The target is a helix-turn-helix transcriptional regulator from Eubacteriales.

Target sequence: MGKELQKRKERRGNTLHVDVNRLKGKTVERGMTGEEMAKELGISQSTYYRKLGSGGVTFTLAQTFKIADILNLSESERIAIFFAD

Starting nanobody, numbered sequentially along its chain: QVQLQESGGGLVQPGGSLRLSCAASGRTSRASVMGWFRQAPGKGREFVASIRWVNGITDYTDSVKGRFTISRDNAKNTMYLQMNNLKPEDTATYYCARGERFYGYRDPSNYDHWGQGTQVTVSS

In silico complex, binder last:
């Protein structure tokens, strides 16, 4: 987890503001399917799609760290996706 | 079932180059990750580099960025580590490893299969 990402979460009171479209876009860019994302996260495919459909706000902090690994996100990409303004 | 065989280690002077190879057997999946780890005497295994088999996405530990390049040849089921500008602190046994998950790819405990290791010694 990058230092800047942690600082942004602290300033925002640990509330995620997720840019789901950017997350979906990065997922496609990395050649990943939603099924593969769900498998990596250890959740069902239906749960993964429900989290996306709900605006991404139900992802846990641990899940955001895993997604950053899974998608090989830079620190700026992690912030843009999970701490969108 | 999955077997990994390293080659290409040796003794080189500082500033020299070596190319390590890791020949793999067994079927890959879309989640397959190949990695290079190294272990100096008295230390644990340290992440060096990884490559995602299906799409070639790579990552490196900071101390080797710009000097080491990981690559793959899918037809030969072989991974390579090109090591340039070698330094004495690069001296270690280098291991190739294979795992089936993307998250935690820097952690050796997440890799299921390991080679026997090949020695790299950088000494003037």
């Amino acid at each position: 987890m990058g230092k800047e990402l942690q600082k942004r979460k602290e300033r925002r009171g640990n509330t995620l503001h997720v840019d789901v479209n950017r997350l979906k876009g990065k997922t496609v860019e990395r050649g990943m399917t939603g099924e593969e994302m769900a498998k990596e996260l250890g959740i069902s495919q239906s749960t993964y799609y429900r989290k996306l459909g709900s605006g991404g706000v139900t992802f846990t902090l641990a899940q955001t760290f895993k997604i950053a690994d899974i998608l090989n996100l830079s620190e700026s990409e992690r912030i843009a996706i999970f701490f969108a303004d | 079932q999955v077997q990994l065989q390293e080659s290409g280690g040796g003794l080189v002077q500082p500033g020299g180059s070596l190319r390590l190879s890791c020949a793999a057997s067994g079927r890959t999946s879309r989640a397959s990750v190949m990695g290079w780890f190294r272990q100096a005497p008295g230390k644990g295994r340290e992440f060096v580099a990884s490559i995602r088999w299906v799409n070639g996405i790579t990552d490196y530990t900071d101390s080797v960025k710009g000097r080491f390049t990981i690559s793959r040849d899918n037809a030969k089921n072989t991974m390579y580590l090109q090591m340039n500008n070698l330094k004495p602190e690069d001296t270690a046994t280098y291991y190739c490893a294979r795992g089936e998950r993307f998250y935690g790819y820097r952690d050796p405990s997440n890799y299921d299969h390991w080679g026997q290791g090949t020695q790299v010694t950088v000494s003037s």

All structures and binding effects here are computed predictions, not measurements.

The first mutant carries Arg30→Gly, Trp53→Arg and Tyr105→Phe. Binder Arg30 hydrogen-bonds to the backbone of target Gly31 and forms a salt bridge with target Glu36. Trp53 has no steady partner, while Tyr105 rests against target Asp69 and hydrogen-bonds to target Asn72. Relative to the start, the predicted interaction is far weaker. No reliable pose emerges, perhaps because glycine cannot form the salt bridge and phenylalanine lacks a hydroxyl. The starting design is kept.

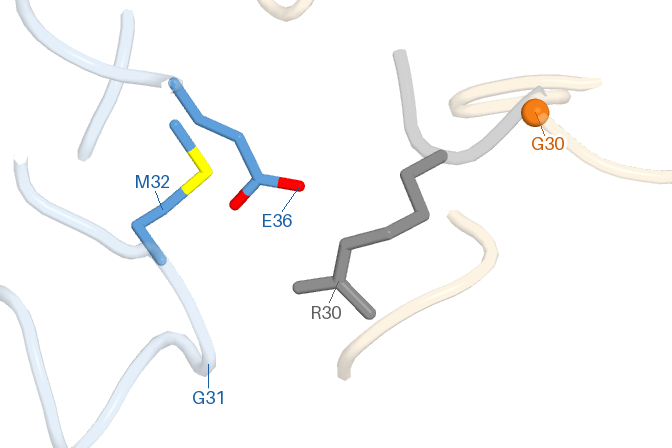
Arg30→Gly, with the old side chain gray, the new residue orange, and target Gly31, Met32 and Glu36 blue. These views use one predicted model apiece and draw its polar contacts as dashes; only those that persist from model to model count as bonds in the text.

Next come Thr58→Val, Glu100→Asp and Tyr105→Trp. Thr58 grazes target Asn72, Glu100 makes no lasting contact, and Tyr105 meets target Asp69 and Asn72. These substitutions greatly decrease predicted affinity. The binder's placement becomes uncertain; the larger indole may fit poorly where tyrosine sat.

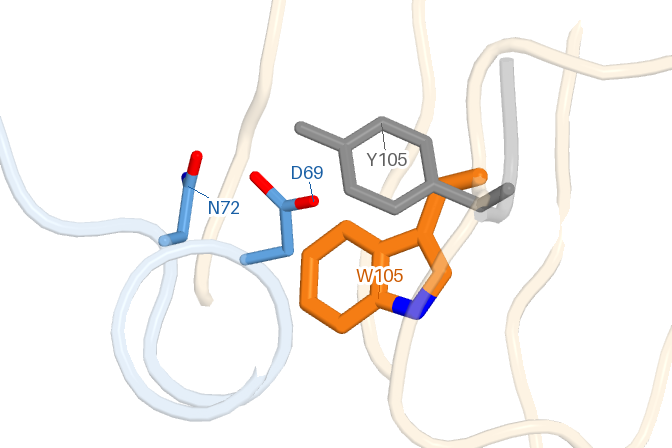
Tyr105→Trp beside target Asp69 and Asn72.

Ala31→Lys and Arg101→Asn replace residues that brush target Glu40, while Phe102→Ile replaces a CDR3 residue lying against target Met32, Glu40 and Ile70, its backbone hydrogen-bonded to that glutamate. The prediction flags a large affinity loss. There is no dependable pose, but isoleucine, branched close to the backbone, could distort the loop.

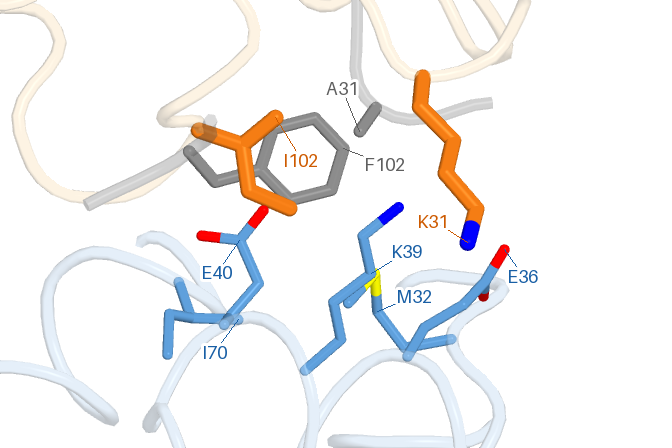
Phe102→Ile and Ala31→Lys overlaid on the earlier pose, near target Met32, Glu40 and Ile70.

Another mutant combines Arg52→Leu, Tyr103→Gly and Gly104→Ala. Arg52, in CDR2, hydrogen-bonds to the backbone of target Asp69 and Ile70. Tyr103 leans on target Lys66, and the backbones of Tyr103 and Gly104 bond to target Glu40 and Asp69, respectively. Benchmarked against the start, it ranks far lower for predicted binding. It docks unconvincingly, plausibly because leucine's side chain donates no hydrogen bonds and glycine offers no ring for packing.

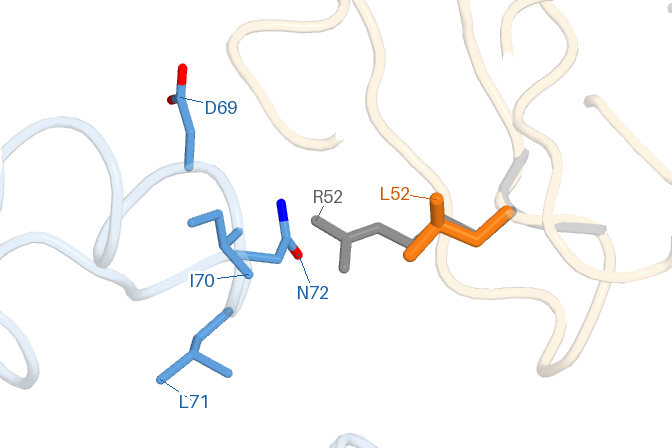
Arg52→Leu overlaid on the earlier pose, near target Asp69, Ile70 and Asn72.

In Glu100→Gln, Arg101→Ala and Tyr103→Phe, only the tyrosine has substantial contacts, with target Glu40 and Lys66. The calculation places this mutant far below the start. Its binding mode is unresolved, and the old contacts do not explain the loss, since phenylalanine could keep both the packing and the backbone bond.

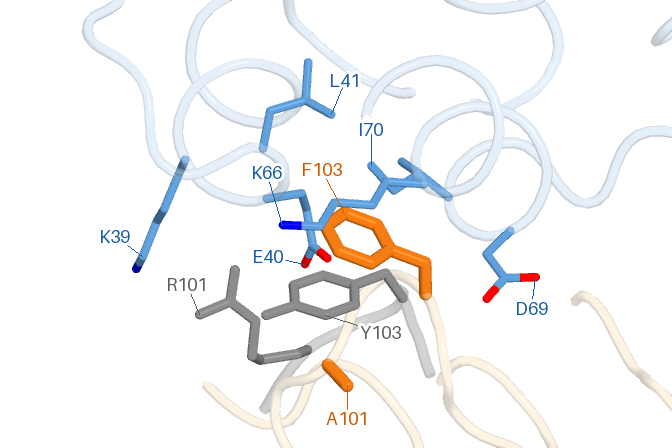
Tyr103→Phe and Arg101→Ala overlaid on the earlier pose, near target Glu40 and Lys66.

Arg30→Gln, Asn55→Gly and Tyr103→Ile span all three binding loops. Binder Arg30 engages target Gly31 and Glu36, Asn55 bonds to the backbone of the target's own Arg30, and Tyr103 meets target Glu40 and Lys66. The modelled interaction is far weaker than the start's. No pose is trustworthy; losing a charge, an amide and a ring together may remove too much support.

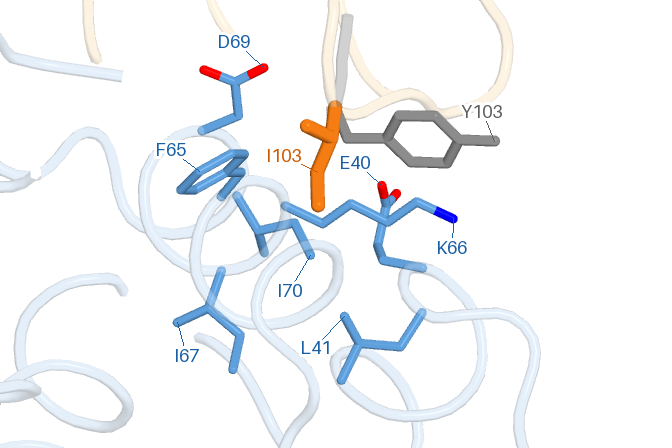
Tyr103→Ile overlaid on the earlier pose, near target Glu40, Lys66 and Ile70.

Ala31→Trp, Thr58→Arg and Asp59→Tyr enlarge residues at the rim, where Ala31 skims target Glu40 and the others skim target Asn72. Predicted affinity decreases, though less severely than for the preceding mutants. The geometry is uncertain, and crowding is one possible cause. The start remains the best design so far.

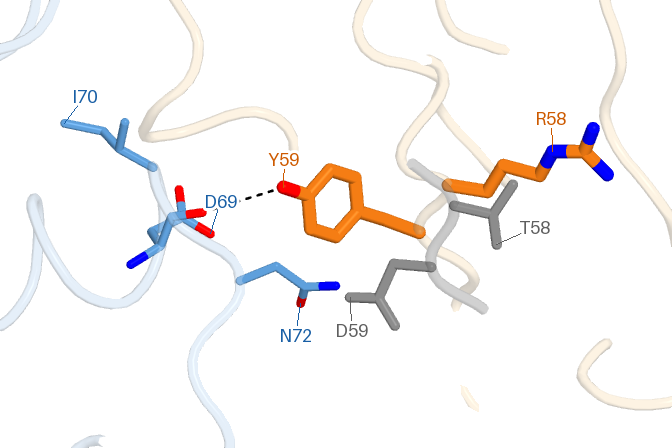
Asp59→Tyr and Thr58→Arg with target Asp69, Ile70 and Asn72.

Thr58→Gly and Asp59→Asn alter the same light contacts with target Asn72, while Phe102→Leu changes the side chain against target Met32, Glu40 and Ile70. The prediction flags an affinity gain, and all three substitutions are carried forward. Asn59 now hydrogen-bonds to target Asn72, Gly58 still only grazes it, and Leu102 preserves phenylalanine's packing and backbone bond. Elsewhere, binder Arg52, Val54 and Tyr103 gain packing against target Asn72, Met32 and Ile70, respectively. Tyr103 loses its backbone bond to target Glu40, and Tyr105 its bond to target Asn72.

Leucine may fit the hydrophobic patch more comfortably, and asparagine, unlike charged aspartate, can donate a side-chain hydrogen bond as well as accept one. Because the substitutions arrive together, none can take the credit alone.

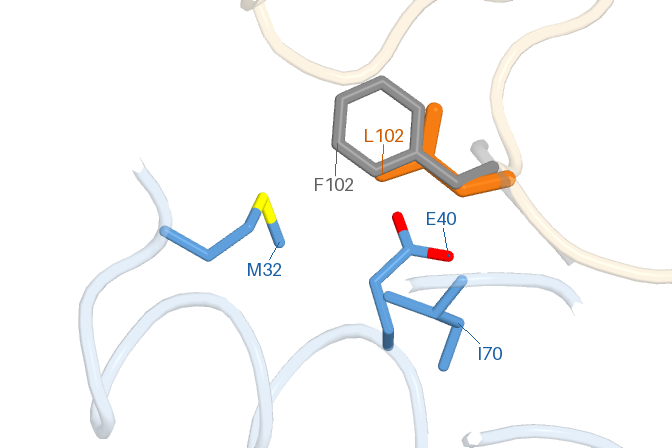
Phe102→Leu with target Met32, Glu40 and Ile70.

On this new background come Gly58→Met, Gly104→Ser and Arg106→Tyr. Gly58 grazes target Asn72, while target Asp69 takes a backbone hydrogen bond from Gly104 and a salt bridge from Arg106. Benchmarked against the best design so far, the mutant ranks higher for predicted binding and replaces it. Tyr106 both hydrogen-bonds to target Asp69 and lies against it, Ser104 retains the backbone bond, and Met58 remains peripheral. The recently gained packing by Arg52 and Val54 disappears, as does the bond from Asn55 to target Arg30.

An exposed salt bridge often contributes little because water competes for both charges. Tyrosine's combination of surface and hydrogen bonding may serve better here, although its effect is not isolated.

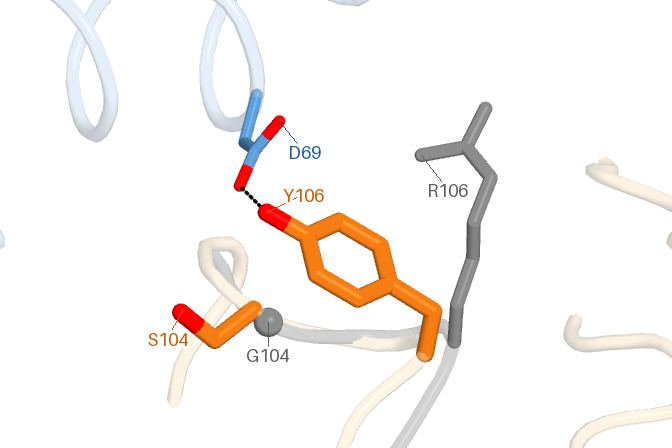
Arg106→Tyr and Gly104→Ser with target Asp69.

Asn55→Tyr and Arg101→Asn change residues that just reach target Arg30 and Glu40, respectively, and Leu102→Trp changes the contact with target Met32, Glu40 and Ile70. The calculation places this mutant far below the best design so far, which is retained. No clear pose results; tryptophan may be too large for the patch.

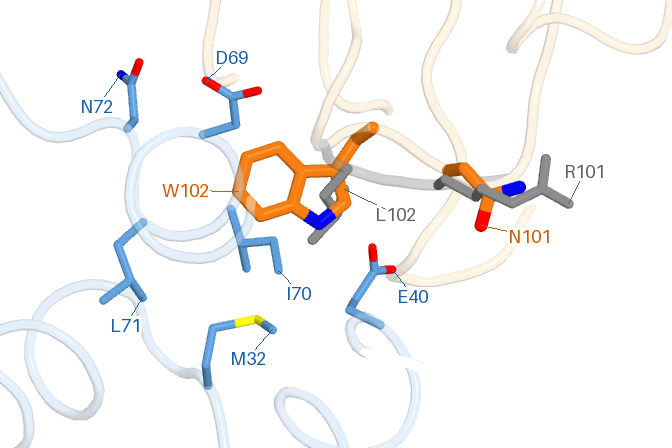
Leu102→Trp and Arg101→Asn overlaid on the earlier pose, near target Met32, Glu40 and Ile70.

Ile57→Thr accompanies two reversions, Asn59→Asp and Leu102→Phe. Ile57 rests on target Asn72, Asn59 bonds to it, and Leu102 covers the target's Met32 and Ile70 patch. Relative to the best design so far, the predicted interaction is far weaker. Placement is unreliable, possibly because the hold on target Asn72 loosens. Asp59 and Phe102 both allow a pose in the starting design, so context probably matters.

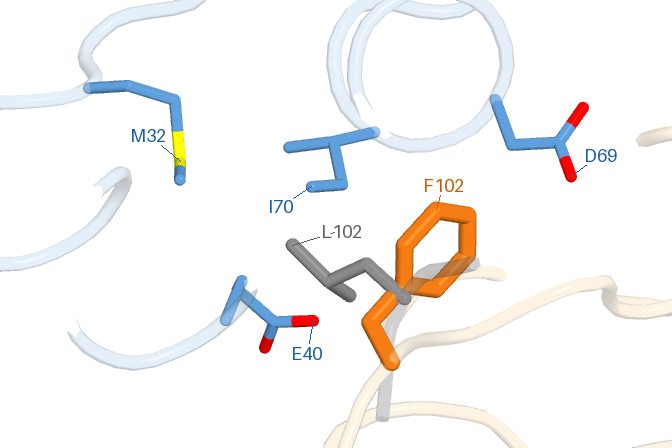
Leu102→Phe overlaid on the earlier pose, near target Met32, Glu40 and Ile70.

Leu102→Pro, Tyr103→Asn and Tyr106→Phe all fall in CDR3. Leu102 bonds through its backbone to target Glu40, Tyr103 lies against target Lys66 and Ile70, and Tyr106 bonds to target Asp69. Expected affinity decreases sharply. The complex is poorly defined, plausibly because proline has no backbone NH, asparagine no ring and phenylalanine no hydroxyl.

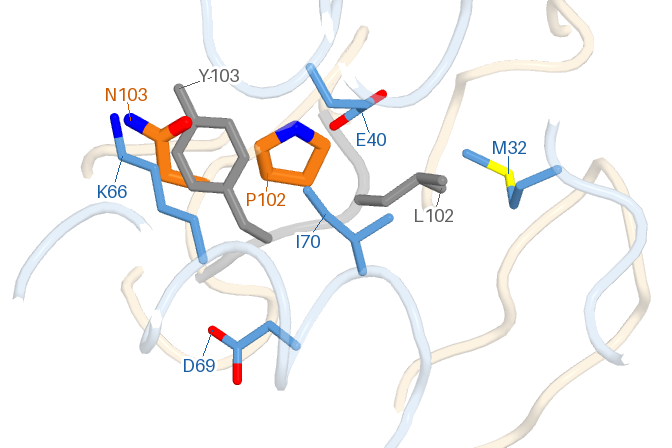
Leu102→Pro and Tyr103→Asn overlaid on the earlier pose, near target Glu40, Lys66 and Ile70.

Arg52→Trp, Leu102→Phe and Tyr106→Ala alter, in turn, the bonds to the target backbone at Asp69 and Ile70, the hydrophobic patch contact, and a partner of target Asp69. The prediction flags a large affinity loss. No settled pose appears. Tryptophan probably cannot reproduce arginine's hydrogen bonds, and alanine offers little of tyrosine's surface.

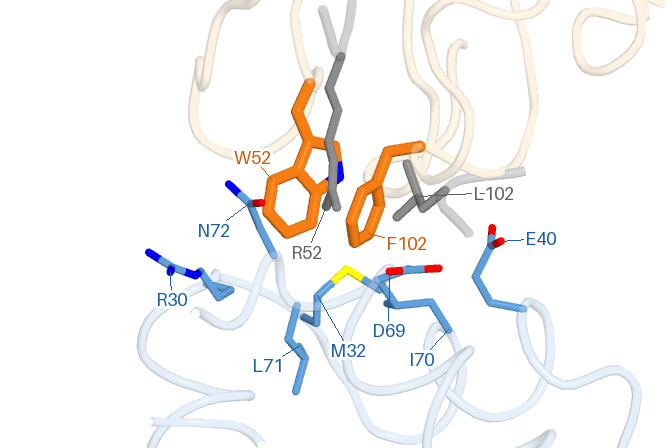
Leu102→Phe and Arg52→Trp with target Met32, Glu40, Asp69 and Ile70.

Asn59→Asp and Leu102→Phe recur, now with Tyr105→Phe. The old residues meet target Asn72, the hydrophobic patch and target Asp69, respectively. Against the best design so far, predicted binding ranks far lower. The pose is again doubtful. Tyr105 supplies only packing in this background, which phenylalanine could preserve, so suspicion falls on the two reversions without separating them.

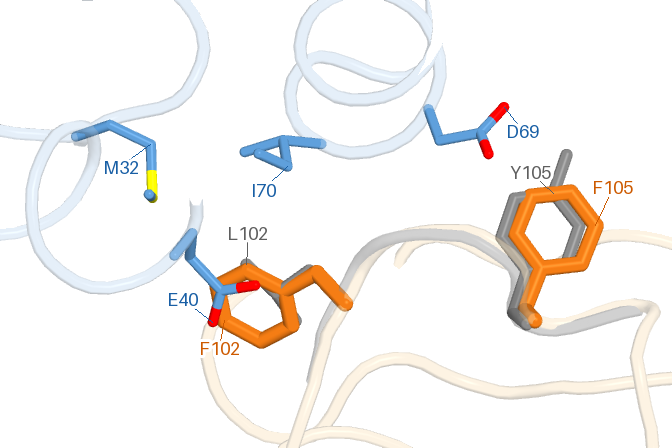
Leu102→Phe and Tyr105→Phe overlaid on the earlier pose, near target Met32, Asp69 and Ile70.

Leu102→Pro and Ser104→Pro replace residues whose backbones bond to target Glu40 and Asp69, and Tyr105→Gly replaces a ring resting on that aspartate. The calculation puts the mutant far below the best design so far. It has no credible docking; two prolines and a flexible glycine could well reshape CDR3.

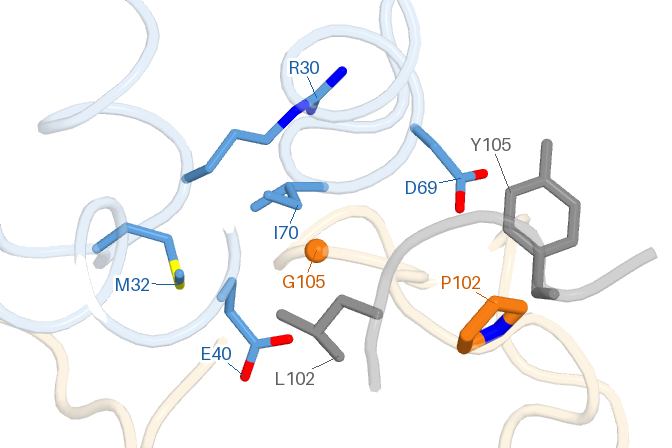
Leu102→Pro and Tyr105→Gly with target Met32, Glu40, Asp69 and Ile70.

Consider Arg52→Leu, Asn55→Ser and Tyr103→Phe. Arg52 bonds to the target backbone, Asn55 brushes target Arg30, and Tyr103 contacts target Lys66 and Ile70. The modelled interaction is far weaker than in the best design so far. The binder cannot be placed reliably. Losing arginine's hydrogen bonds is a likely contributor, though the earlier mutant containing Phe103 also fares badly.

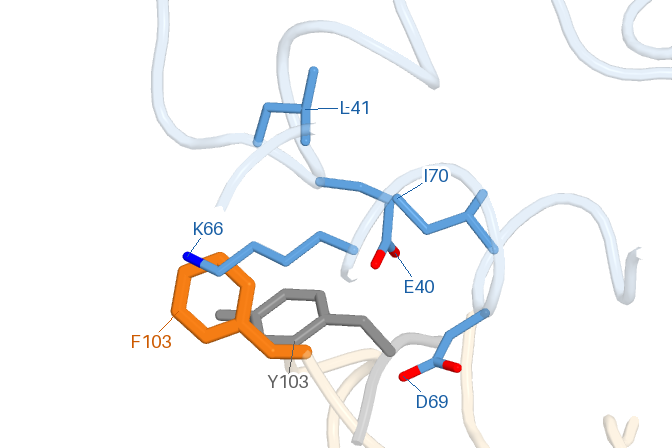
Tyr103→Phe overlaid on the earlier pose, near target Glu40, Lys66 and Ile70.

With Glu100→Arg, Ser104→Ala and Tyr106→His, the first old residue grazes target Glu40 and the others bond to target Asp69. Predicted affinity decreases greatly. Here a pose survives: Arg100 remains marginal and Ala104 keeps the backbone bond, but His106 has no steady contact and Asn59 loses its bond to target Asn72. Asn55 regains its bond to target Arg30, and Tyr103 gains packing against target Asp69. These apparently fail to compensate, suggesting that the contacts from binder positions 59 and 106 matter.

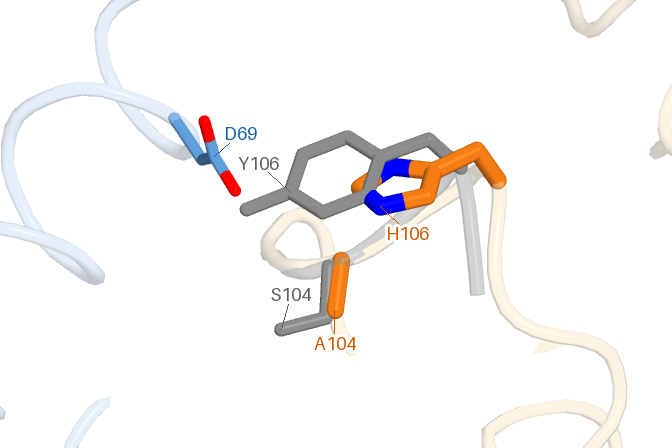
Ser104→Ala and Tyr106→His with target Asp69.

Arg30→Glu, Asn59→Phe and Tyr103→Ile change the salt bridge to target Glu36, the bond to target Asn72 and the packing against target Lys66 and Ile70. The prediction flags a large affinity loss. No convincing complex forms in the model. Glutamate would likely repel target Glu36, and phenylalanine cannot replace the amide's hydrogen bond.

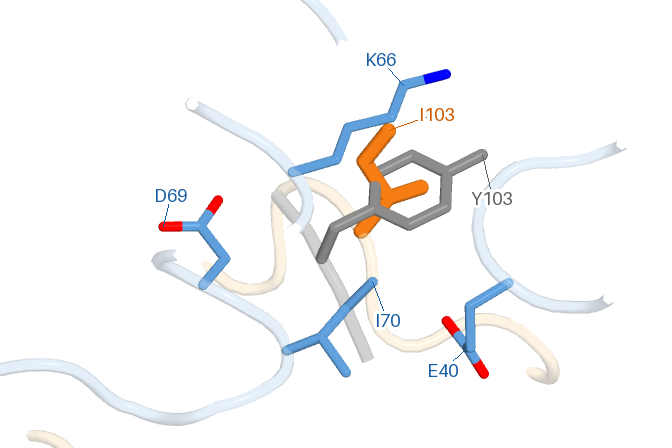
Tyr103→Ile overlaid on the earlier pose, near target Lys66, Asp69 and Ile70.

The best design overall is the ninth mutant, which differs from the start by Thr58→Met, Asp59→Asn, Phe102→Leu, Gly104→Ser and Arg106→Tyr. It is predicted to bind far better than the start, with moderate confidence in its modelled interface.

Final sequence: QVQLQESGGGLVQPGGSLRLSCAASGRTSRASVMGWFRQAPGKGREFVASIRWVNGIMNYTDSVKGRFTISRDNAKNTMYLQMNNLKPEDTATYYCARGERLYSYYDPSNYDHWGQGTQVTVSS

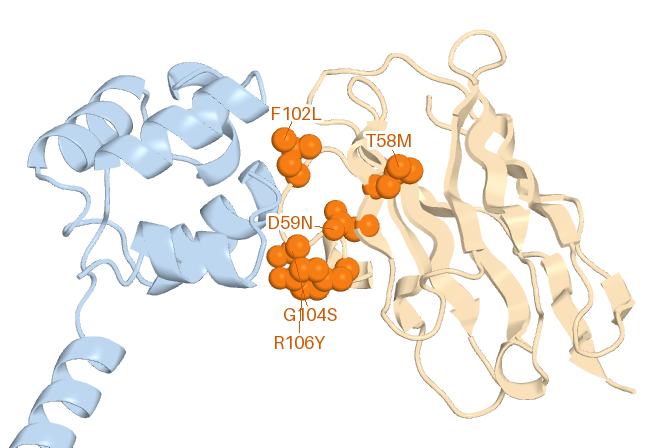
The final complex, with the target pale blue, the binder pale orange and side chains that differ from the start as orange spheres.

The predictions favor a binder whose CDR3 covers the target's helical surface around Glu40, Lys66, Asp69 and Ile70, together with the loop residue Met32. That means a medium-sized hydrophobic leucine at binder position 102, tyrosines for packing at 103 and 105, and a tyrosine at 106 that also hydrogen-bonds to target Asp69. Position 104 suits a small residue that keeps its backbone bond. Outside CDR3, the favored binder has Arg30 opposite target Glu36, Arg52 donating hydrogen bonds to the target backbone, and nonpolar Ile57 and the neutral amide of Asn59 meeting target Asn72.

The predictions disfavor removing either of those arginines, putting proline at binder position 102 or 104, enlarging Leu102 to an aromatic residue, returning aspartate to 59, and replacing the interface tyrosines. Since every mutant changes three residues, these preferences are inferences from combinations, and the contribution of any single substitution remains uncertain.